# Designing a minibinder against an Asaia FAS1 domain protein

The target is a FAS1 domain-containing protein from the bacterium Asaia. Its binding site spans loops and helices and mixes hydrophobic and charged side chains.

Target sequence: MYHASTKSETSSPVAYQEPPTFSFSDRPLLDNISASLELADYRKALRQSAMFARLGRNGPFTVFAIPNEPFERYAAQVPGGLMNPQNATTLRQILGYTIVRGNWSPARLNATMKRLKSDRIALKTLGGDALTVQRDASSGQFTLVNMTGRVARIWLNGAPQSNGTLYITQDILPPRG

Starting binder, 69 residues: SKEELTKQFKELLAATIAKIKEKKGNKRAQKLLDFLEDNPELSQGKVAEFKEEELKHILTEMRKYKAEI

Structure prediction before any mutation:
Amino acid sequence: MYHASTKSETSSPVAYQEPPTFSFSDRPLLDNISASLELADYRKALRQSAMFARLGRNGPFTVFAIPNEPFERYAAQVPGGLMNPQNATTLRQILGYTIVRGNWSPARLNATMKRLKSDRIALKTLGGDALTVQRDASSGQFTLVNMTGRVARIWLNGAPQSNGTLYITQDILPPRG
Amino acid sequence: SKEELTKQFKELLAATIAKIKEKKGNKRAQKLLDFLEDNPELSQGKVAEFKEEELKHILTEMRKYKAEI
């Protein structure tokens, strides 16, 4: 079972040699997401919320995809289930927070942080809310911080896609809460 | 080889579909079903366009989820 814990601050580059998903750099985001069983819930959510088509049109995009286990764990806490149509607004807010316009590769994040002399970059997500990407000083790994200070780790080394960059989160991160 | 991986995939696919039918309502079985529905070439056993490494990874993931049903 893929197990995303929020109790550890970061994973070292060596510690995550087992990628949670697989992708090819010469294929677009949607193809790689669709071909990963570990992203099946995320893909289903994108289709249900009408976000799937948006990723197929204009690019490039940066996606912080949510693997099945953290997705299921969060969804179980939502009354009626996150995928229930009664929770469609919440689902769209969560998914919109996972998508950023532009190709924010690890190299671009690092270069931007160096230029700004900051370990933090605020990115405007598709949903409109700011997502902070923070670089951990001890490991050099990126983490995500939402508007209320909640932190989610990601598996390092965003995978290049033909139309952007794919990151895989270790937890689900709503814009607030 | 790609030919051997294709044979392994077709065997796994048939076994996976049978397991999904046997365990209706199982969360892992539903995840596999959703995955196959999202990938019609895989569900039809048509894997010619998949790179060898990609097919190996898909086999690994499918075996993992099937074993947890």
């Amino acid at each position: 079972m893929y197990h995303a814990s929020t109790k550890s601050e970061t994973s070292s580059p060596v510690a995550y040699q087992e990628p949670p998903t697989f992708s090819f750099s010469d294929r677009p985001l949607l193809d790689n997401i669709s071909a990963s069983l570990e992203l099946a819930d995320y893909r289903k959510a994108l289709r249900q919320s009408a976000m799937f088509a948006r990723l197929g049109r204009n690019g490039p995009f940066t996606v912080f995809a949510i693997p099945n286990e953290p997705f299921e764990r969060y969804a179980a806490q939502v009354p009626g289930g996150l995928m229930n149509p009664q929770n469609a607004t919440t689902l769209r807010q969560i998914l919109g927070y996972t998508i950023v316009r532009g190709n924010w590769s690890p190299a671009r994040l690092n270069a931007t942080m160096k230029r700004l002399k900051s370990d933090r970059i605020a990115l405007k997500t598709l949903g409109g809310d700011a997502l902070t990407v923070q670089r951990d000083a001890s490991s050099g790994q990126f983490t995500l911080v939402n508007m209320t200070g909640r932190v989610a780790r990601i598996w390092l080394n965003g995978a290049p896609q033909s139309n952007g960059t794919l990151y895989i989160t270790q937890d689900i991160l709503p814009p607030r809460g | 080889s790609k030919e051997e991986l294709t044979k392994q995939f077709k065997e796994l696919l048939a076994a996976t579909i049978a397991k999904i039918k046997e365990k209706k309502g199982n969360k892992r079985a539903q995840k596999l079903l959703d995955f196959l529905e999202d990938n019609p070439e895989l569900s039809q056993g048509k894997v010619a366009e998949f790179k060898e490494e990609e097919l190996k990874h898909i086999l690994t993931e499918m075996r993992k989820y099937k074993a947890e049903i």

All structures and binding effects here come from a computer model, not from measurement.

In the starting complex, binder helix 2 lies against the target from Ala35 to Lys44 and reaches Asn68 and Glu72. Binder helix 4 runs from the target's Phe22 and Phe24 to its Leu37 and Glu38. Each candidate is made from the running best and compared with it.

## The loop before helix 4 and the contact helices

In which direction does F50Y push predicted binding?

Result: Upward, and F50Y is carried forward. In the binder's loop, Phe50 has no lasting target contact, while Tyr50 just grazes the target's Arg27. Elsewhere, binder Glu61 and Met62 settle against the target's Phe22 and Leu37, respectively, so the benefit may be indirect.

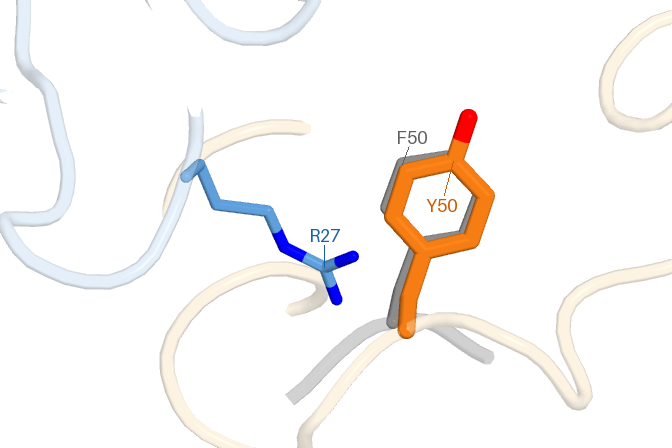
F50Y near target Arg27, with the old side chain gray, the new one orange and the target blue. Dashes in these pictures mark polar contacts in a single prediction; the text counts only contacts that most of the models share.

Do R28Y, K31Y and E53A together help, hurt or make no difference?

Result: They are predicted to hurt greatly. On binder helix 2, Tyr31 offers hydrogen bonds where Lys31 forms salt bridges with the target's Asp41 and Glu72, and position 28 stays unengaged. On helix 4, Ala53 loses touch with target Phe24. Lost charge pairing is a plausible cause, though it is not isolated here.

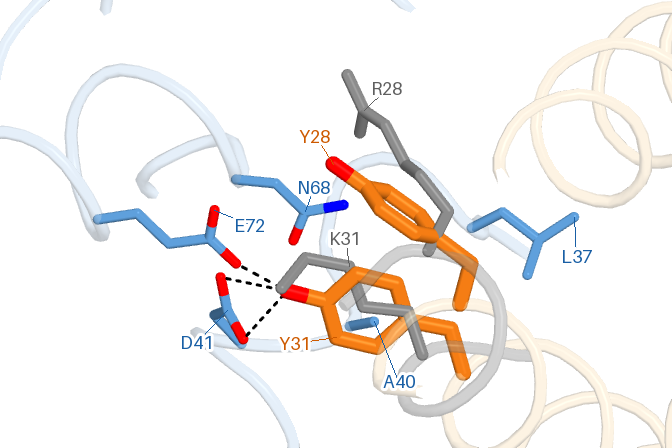
K31Y and R28Y, with target Ala40, Asp41 and Glu72.

How does the candidate with K51V, E53D and Y65A fare against the running best?

Result: It is predicted to fare far worse. Beforehand, binder Lys51 pairs with target Asp26, binder Glu53 rests on target Phe24, and binder Tyr65 engages target Leu37, Glu38 and Asn68. The mutated binder cannot be placed reliably, so its contacts are unknown.

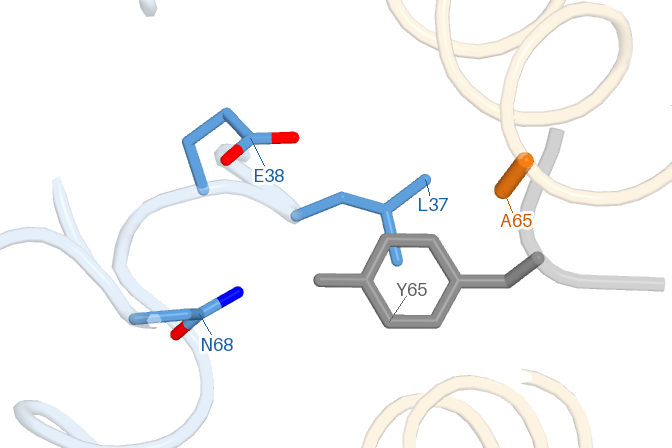
Y65A, with target Leu37, Glu38 and Asn68.

Do Y50Q, H57Y and K64Y improve or worsen modelled binding?

Result: They worsen it sharply. The binder's Gln50 leaves target Arg27, its Tyr57 meets target Pro20 and Phe22 instead of Phe22 and Phe24, and its Tyr64 gives up a salt bridge to target Glu38. The binder also shifts, bringing its Glu61 near that same glutamate, where the like charges may repel.

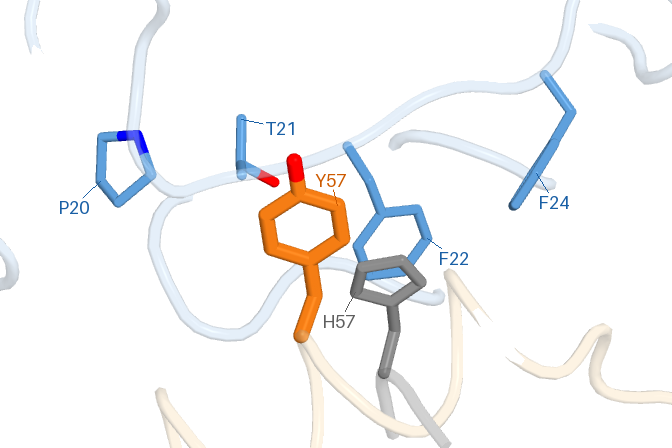
H57Y, with target Pro20, Phe22 and Phe24.

## Around the target's Leu37 and Asp41

Should the candidate with F35M, E49G and E61Q bind worse than the running best?

Result: No, it is expected to bind better, and all three mutations are kept. Binder Met35 retains the phenylalanine's contacts with target Ala35 and Leu37, though not Ser36. Binder Gly49 preserves a backbone hydrogen bond to target Arg27. Binder Gln61 leaves target Thr21 and Phe22 but still bonds to the Leu37 backbone, and binder Arg28 gains a salt bridge to target Glu38. Shedding negative charge may suit this acid-bearing surface, but no single mutation can take the credit.

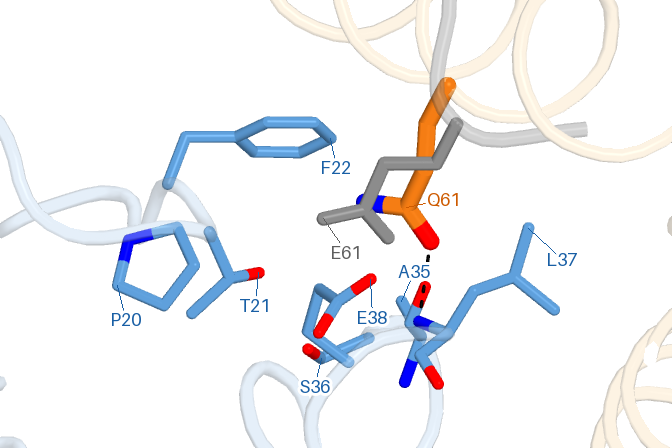
E61Q, with target Thr21, Phe22, Leu37 and Glu38.

What is the predicted effect of K31Y alone on complex formation?

Result: Complex formation is predicted to be disfavoured. Binder Tyr31 still lies against the target's Ala40 and Asn68, but hydrogen bonds replace the salt bridges to Asp41 and Glu72. Binder Arg28 also parts from target Glu38. These acids appear to prefer a positive charge to a neutral hydroxyl.

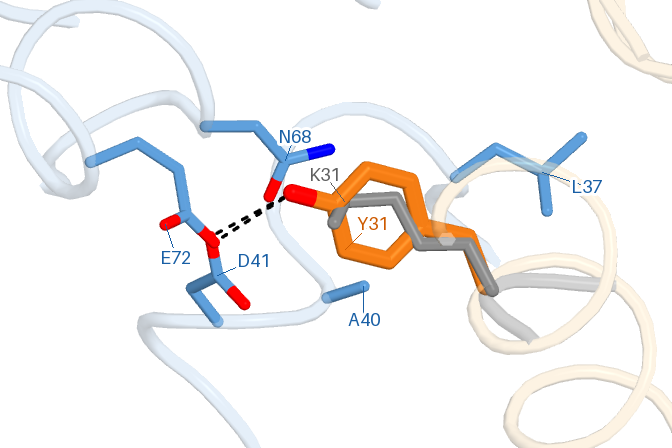
K31Y, with target Ala40, Asp41, Asn68 and Glu72.

Which way do M35F, H57Y and Q61H move predicted binding?

Result: Downward. Binder Phe35 regains target Ser36, while binder Tyr57 trades target Phe24 for Pro20 and Thr21. Binder His61 hydrogen-bonds to target Glu38 instead of the Leu37 backbone. Losing the Phe24 contact or that backbone bond may outweigh the gains.

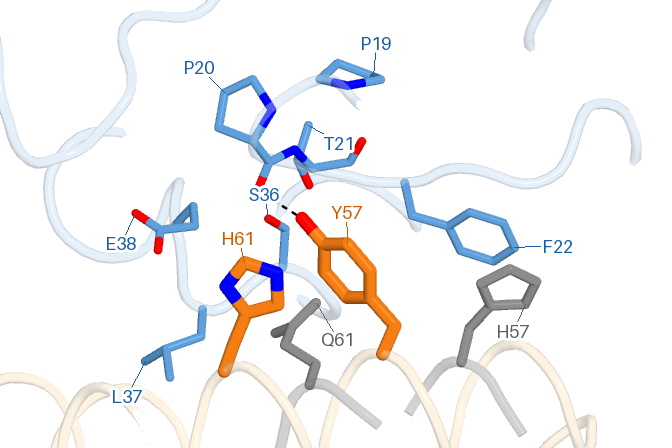
H57Y and Q61H, with target Pro20, Phe22, Leu37 and Glu38.

## Helix 4 and the target's aromatic loop

How does E54I rate: helpful, harmful or neutral?

Result: Very harmful, by prediction. Binder Glu54 lies on target Phe24 and forms a salt bridge with Arg27, whereas Ile54 keeps only Phe24. Binder Gly49 loses its bond to Arg27 too, and binder Arg28 its bridge to target Glu38. The acid probably helps anchor the target loop, despite sitting near that loop's Asp26.

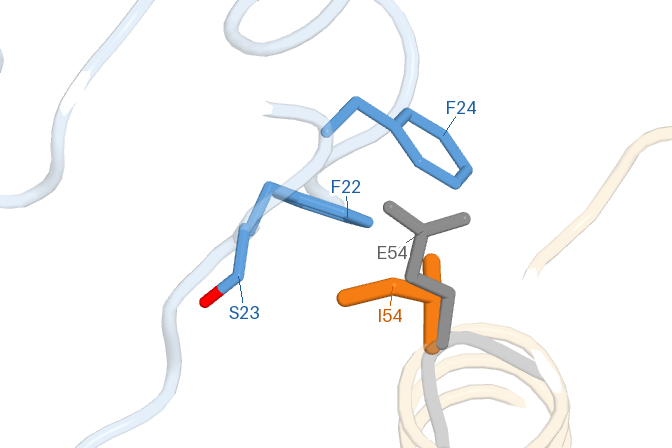
E54I, with target Phe22, Ser23 and Phe24, the old binder overlaid on the new pose.

Compared with the running best, how does the candidate with Y50W, H57E and Y65K do?

Result: Far worse in the model. The mutations replace the binder residues beside target Arg27, against Phe22 and Phe24, and bonded to Leu37, Glu38 and Asn68. No trustworthy arrangement of the complex emerges, so contacts cannot show which change matters.

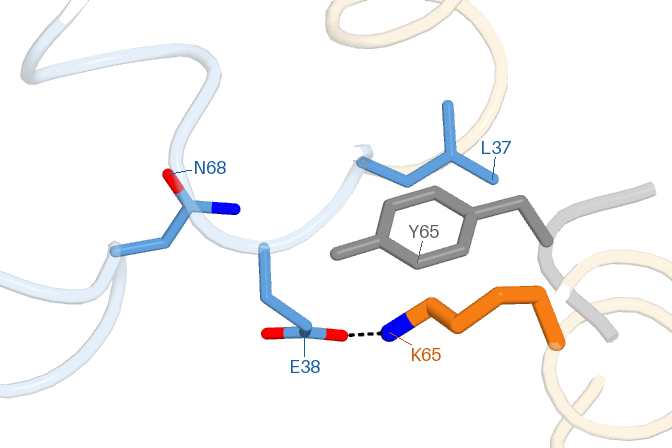
Y65K, with target Leu37, Glu38 and Asn68.

Is computed binding improved or worsened by E53A, H57N and L59I?

Result: It is improved, and this candidate becomes the running best. Binder Ala53 now sits against target Phe24, which Glu53 only brushes. Binder Asn57 keeps the histidine's contacts with target Phe22 and Phe24, and position 59 stays off the interface. Binder Gln61 adds a hydrogen bond to the target's Ala35 backbone. A small nonpolar group may suit the Phe24 ring, but E53A makes no such contact in the earlier candidate carrying it, so context seems to matter.

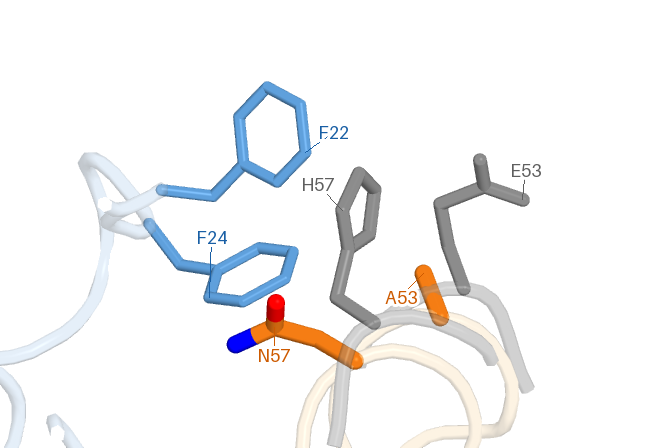
H57N and E53A, with target Phe22 and Phe24.

## Helix 3 and the area around the target's Glu38

Would L42Y, Y65F and K66F be expected to weaken binding?

Result: Yes, the predicted loss is large. Binder Phe65 still rests on the target's Leu37 and Glu38, but the tyrosine's hydrogen bonds to Glu38, Asn68 and the Leu37 backbone vanish. Binder Tyr42 newly skims target Ala35, and position 66 remains unengaged. The missing hydroxyl is the likeliest cause, although the other mutations could contribute.

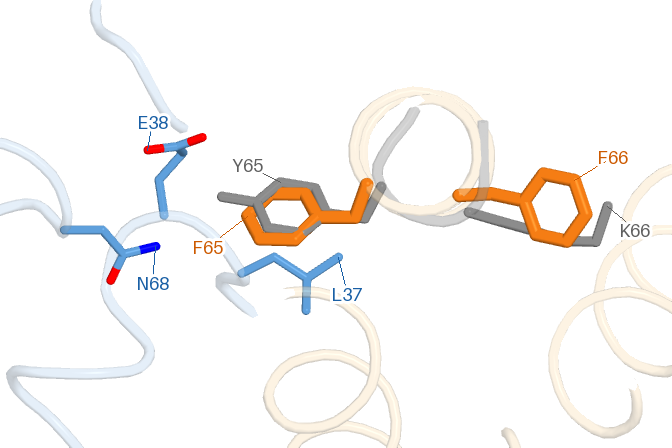
Y65F and K66F, with target Leu37, Glu38 and Asn68.

What should S43I do to complex formation?

Result: It is predicted to leave it about the same, and the mutation is not kept. Neither serine nor isoleucine at this position on binder helix 3 makes a lasting target contact, which fits the lack of effect.

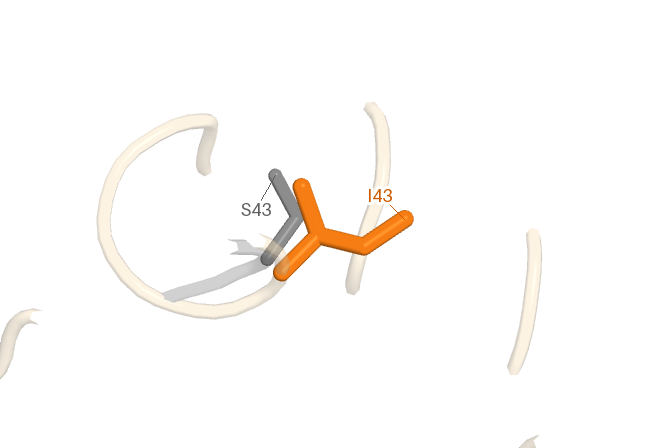
S43I, with no target residue near enough to draw.

In which direction does R28K push modelled binding?

Result: Nowhere much, so the running best keeps Arg28. Binder Lys28 lacks the arginine's salt bridge to target Glu38, which suggests that this helix 2 contact contributes little.

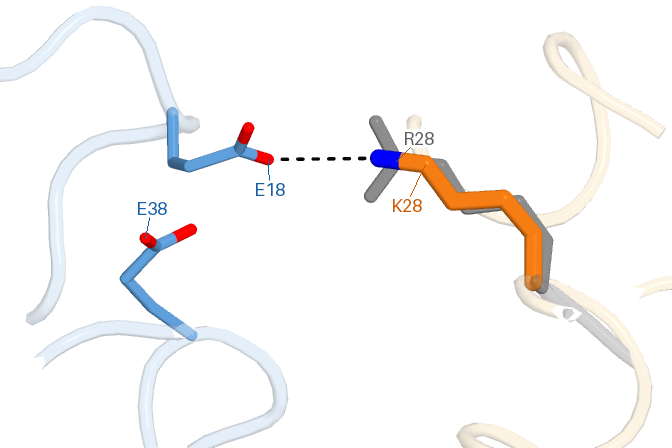
R28K, with target Glu18 and Glu38.

How does the candidate with K51R, N57H and Y65D compare with the running best?

Result: It is predicted to fare much worse. Binder Arg51 preserves the salt bridge to target Asp26, but binder His57 holds only Phe24 of the target's aromatic pair. Binder Asp65 touches target Leu37 without the tyrosine's hydrogen bonds, and binder Leu32 and Gln61 lose contacts with that leucine. A short acid is probably a poor match beside target Glu38.

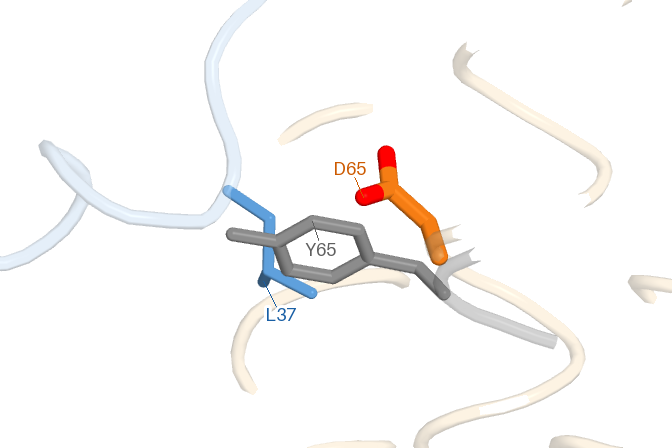
Y65D, with target Leu37, the old binder overlaid on the new pose.

## Helix 2 and the target's helical patch

Do K31Y, L32F and N57G strengthen or weaken predicted binding?

Result: They weaken it greatly. Binder Tyr31 again exchanges salt bridges with target Asp41 and Glu72 for hydrogen bonds. Binder Phe32 stays on target Leu37, while binder Gly57 scarcely reaches target Phe22 and Phe24. Binder Tyr65 also loses its bonds to target Leu37 and Asn68, so several losses may add up.

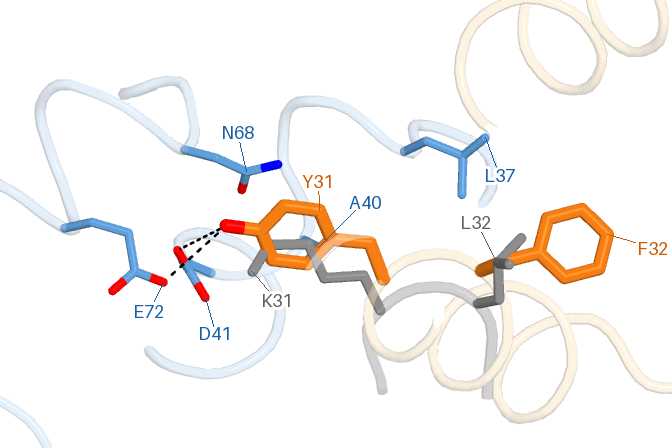
K31Y and L32F, with target Leu37, Asp41 and Glu72.

Should the candidate with K31V, D34E and A53F bind less well than the running best?

Result: Yes, far less well by prediction. Binder Glu34 maintains the salt bridge to target Lys44, and binder Phe53 stays on target Phe24. Binder Val31 touches target Leu37 and Ala40 but cannot pair with Asp41 or Glu72, again suggesting that the lysine's charge matters.

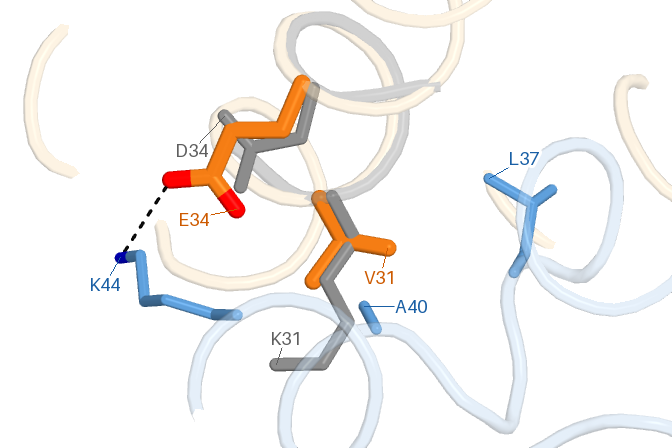
K31V and D34E, with target Leu37, Ala40 and Lys44, the old binder overlaid on the new pose.

## Along helix 4

Are Y50F, A53S and Q61E together helpful, harmful or neutral?

Result: They are predicted to be very harmful. Binder Phe50 grazes target Arg27 just as the tyrosine does, and binder Ser53 loosens the contact with target Phe24. Binder Glu61 gains target Thr21 and Phe22 but loses the bond to the Ala35 backbone. Unlike glutamine, a charged glutamate side chain cannot donate a hydrogen bond, which may explain part of the drop.

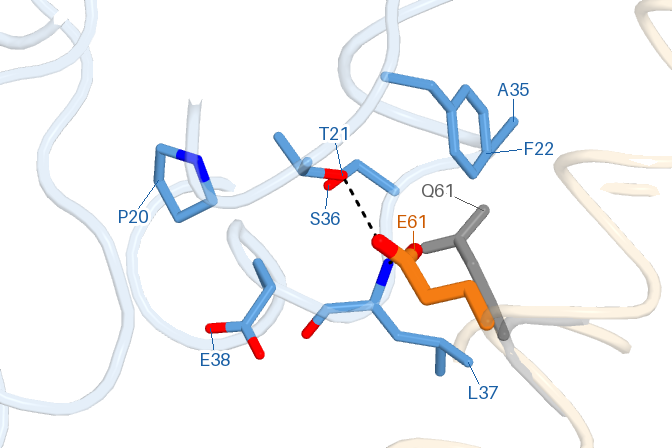
Q61E, with target Thr21, Phe22, Ala35 and Leu37.

What is the forecast for complex formation with E54Q, N57S and Y65V?

Result: It is predicted to be strongly disfavoured. Binder Gln54 stays on target Phe24 but loses the Arg27 salt bridge, and binder Ser57 no longer reaches target Phe22. Binder Val65 only brushes target Leu37 and lacks the tyrosine's hydrogen bonds. Both ends of the helix 4 contact probably suffer.

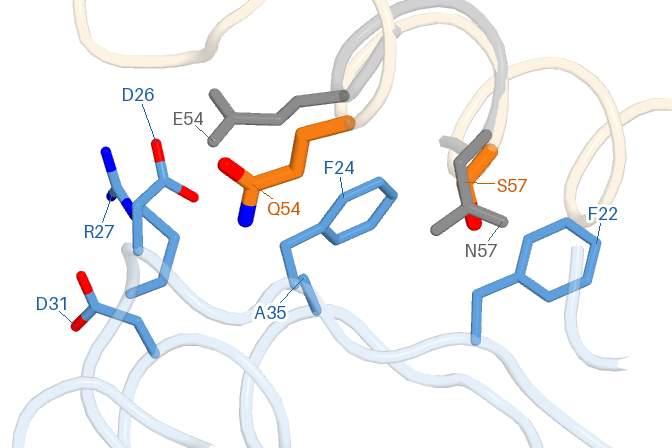
E54Q and N57S, with target Phe22, Phe24, Asp26 and Arg27.

## The whole interface

The best design overall carries F35M, E49G, F50Y, E53A, H57N, L59I and E61Q. It is predicted to bind far better than the starting binder, and its interface is modelled with confidence.

Final sequence: SKEELTKQFKELLAATIAKIKEKKGNKRAQKLLDMLEDNPELSQGKVAGYKEAELKNIITQMRKYKAEI

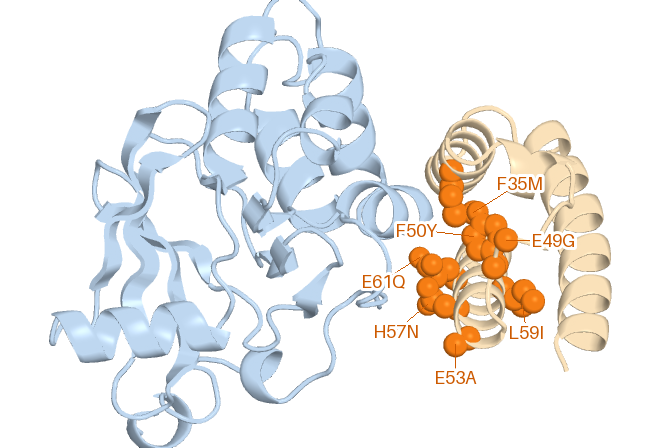
The final complex, with the target pale blue, the binder pale orange and side chains that differ from the start as orange spheres.

The predictions favour a binder that places opposite charges at specific target residues. The clearest evidence, from single mutations, supports a positive Lys31 facing the target's Asp41 and Glu72, and a negative Glu54 facing its Arg27. They also favour binder Tyr65, whose ring lies on target Leu37 and Glu38 while its hydroxyl supplies hydrogen bonds. Every candidate replacing it fares far worse, though each carries other mutations too.

Around the target's Leu37, the favoured design has hydrophobic Leu32 and Met35, plus a neutral Gln61 that bonds to the target backbone. Against the target's Phe22 and Phe24, it has compact Ala53 and Asn57. These preferences come from grouped mutations and are less certain. Binder Tyr50 helps on its own, for reasons its contacts leave unclear, while positions 28 and 43 tolerate the substitutions tried.

The predictions argue against removing the charge at binder position 31 or 54 and, more tentatively, against losing the tyrosine at 65, placing tyrosine or a very small residue at 57, or returning an acid to 61.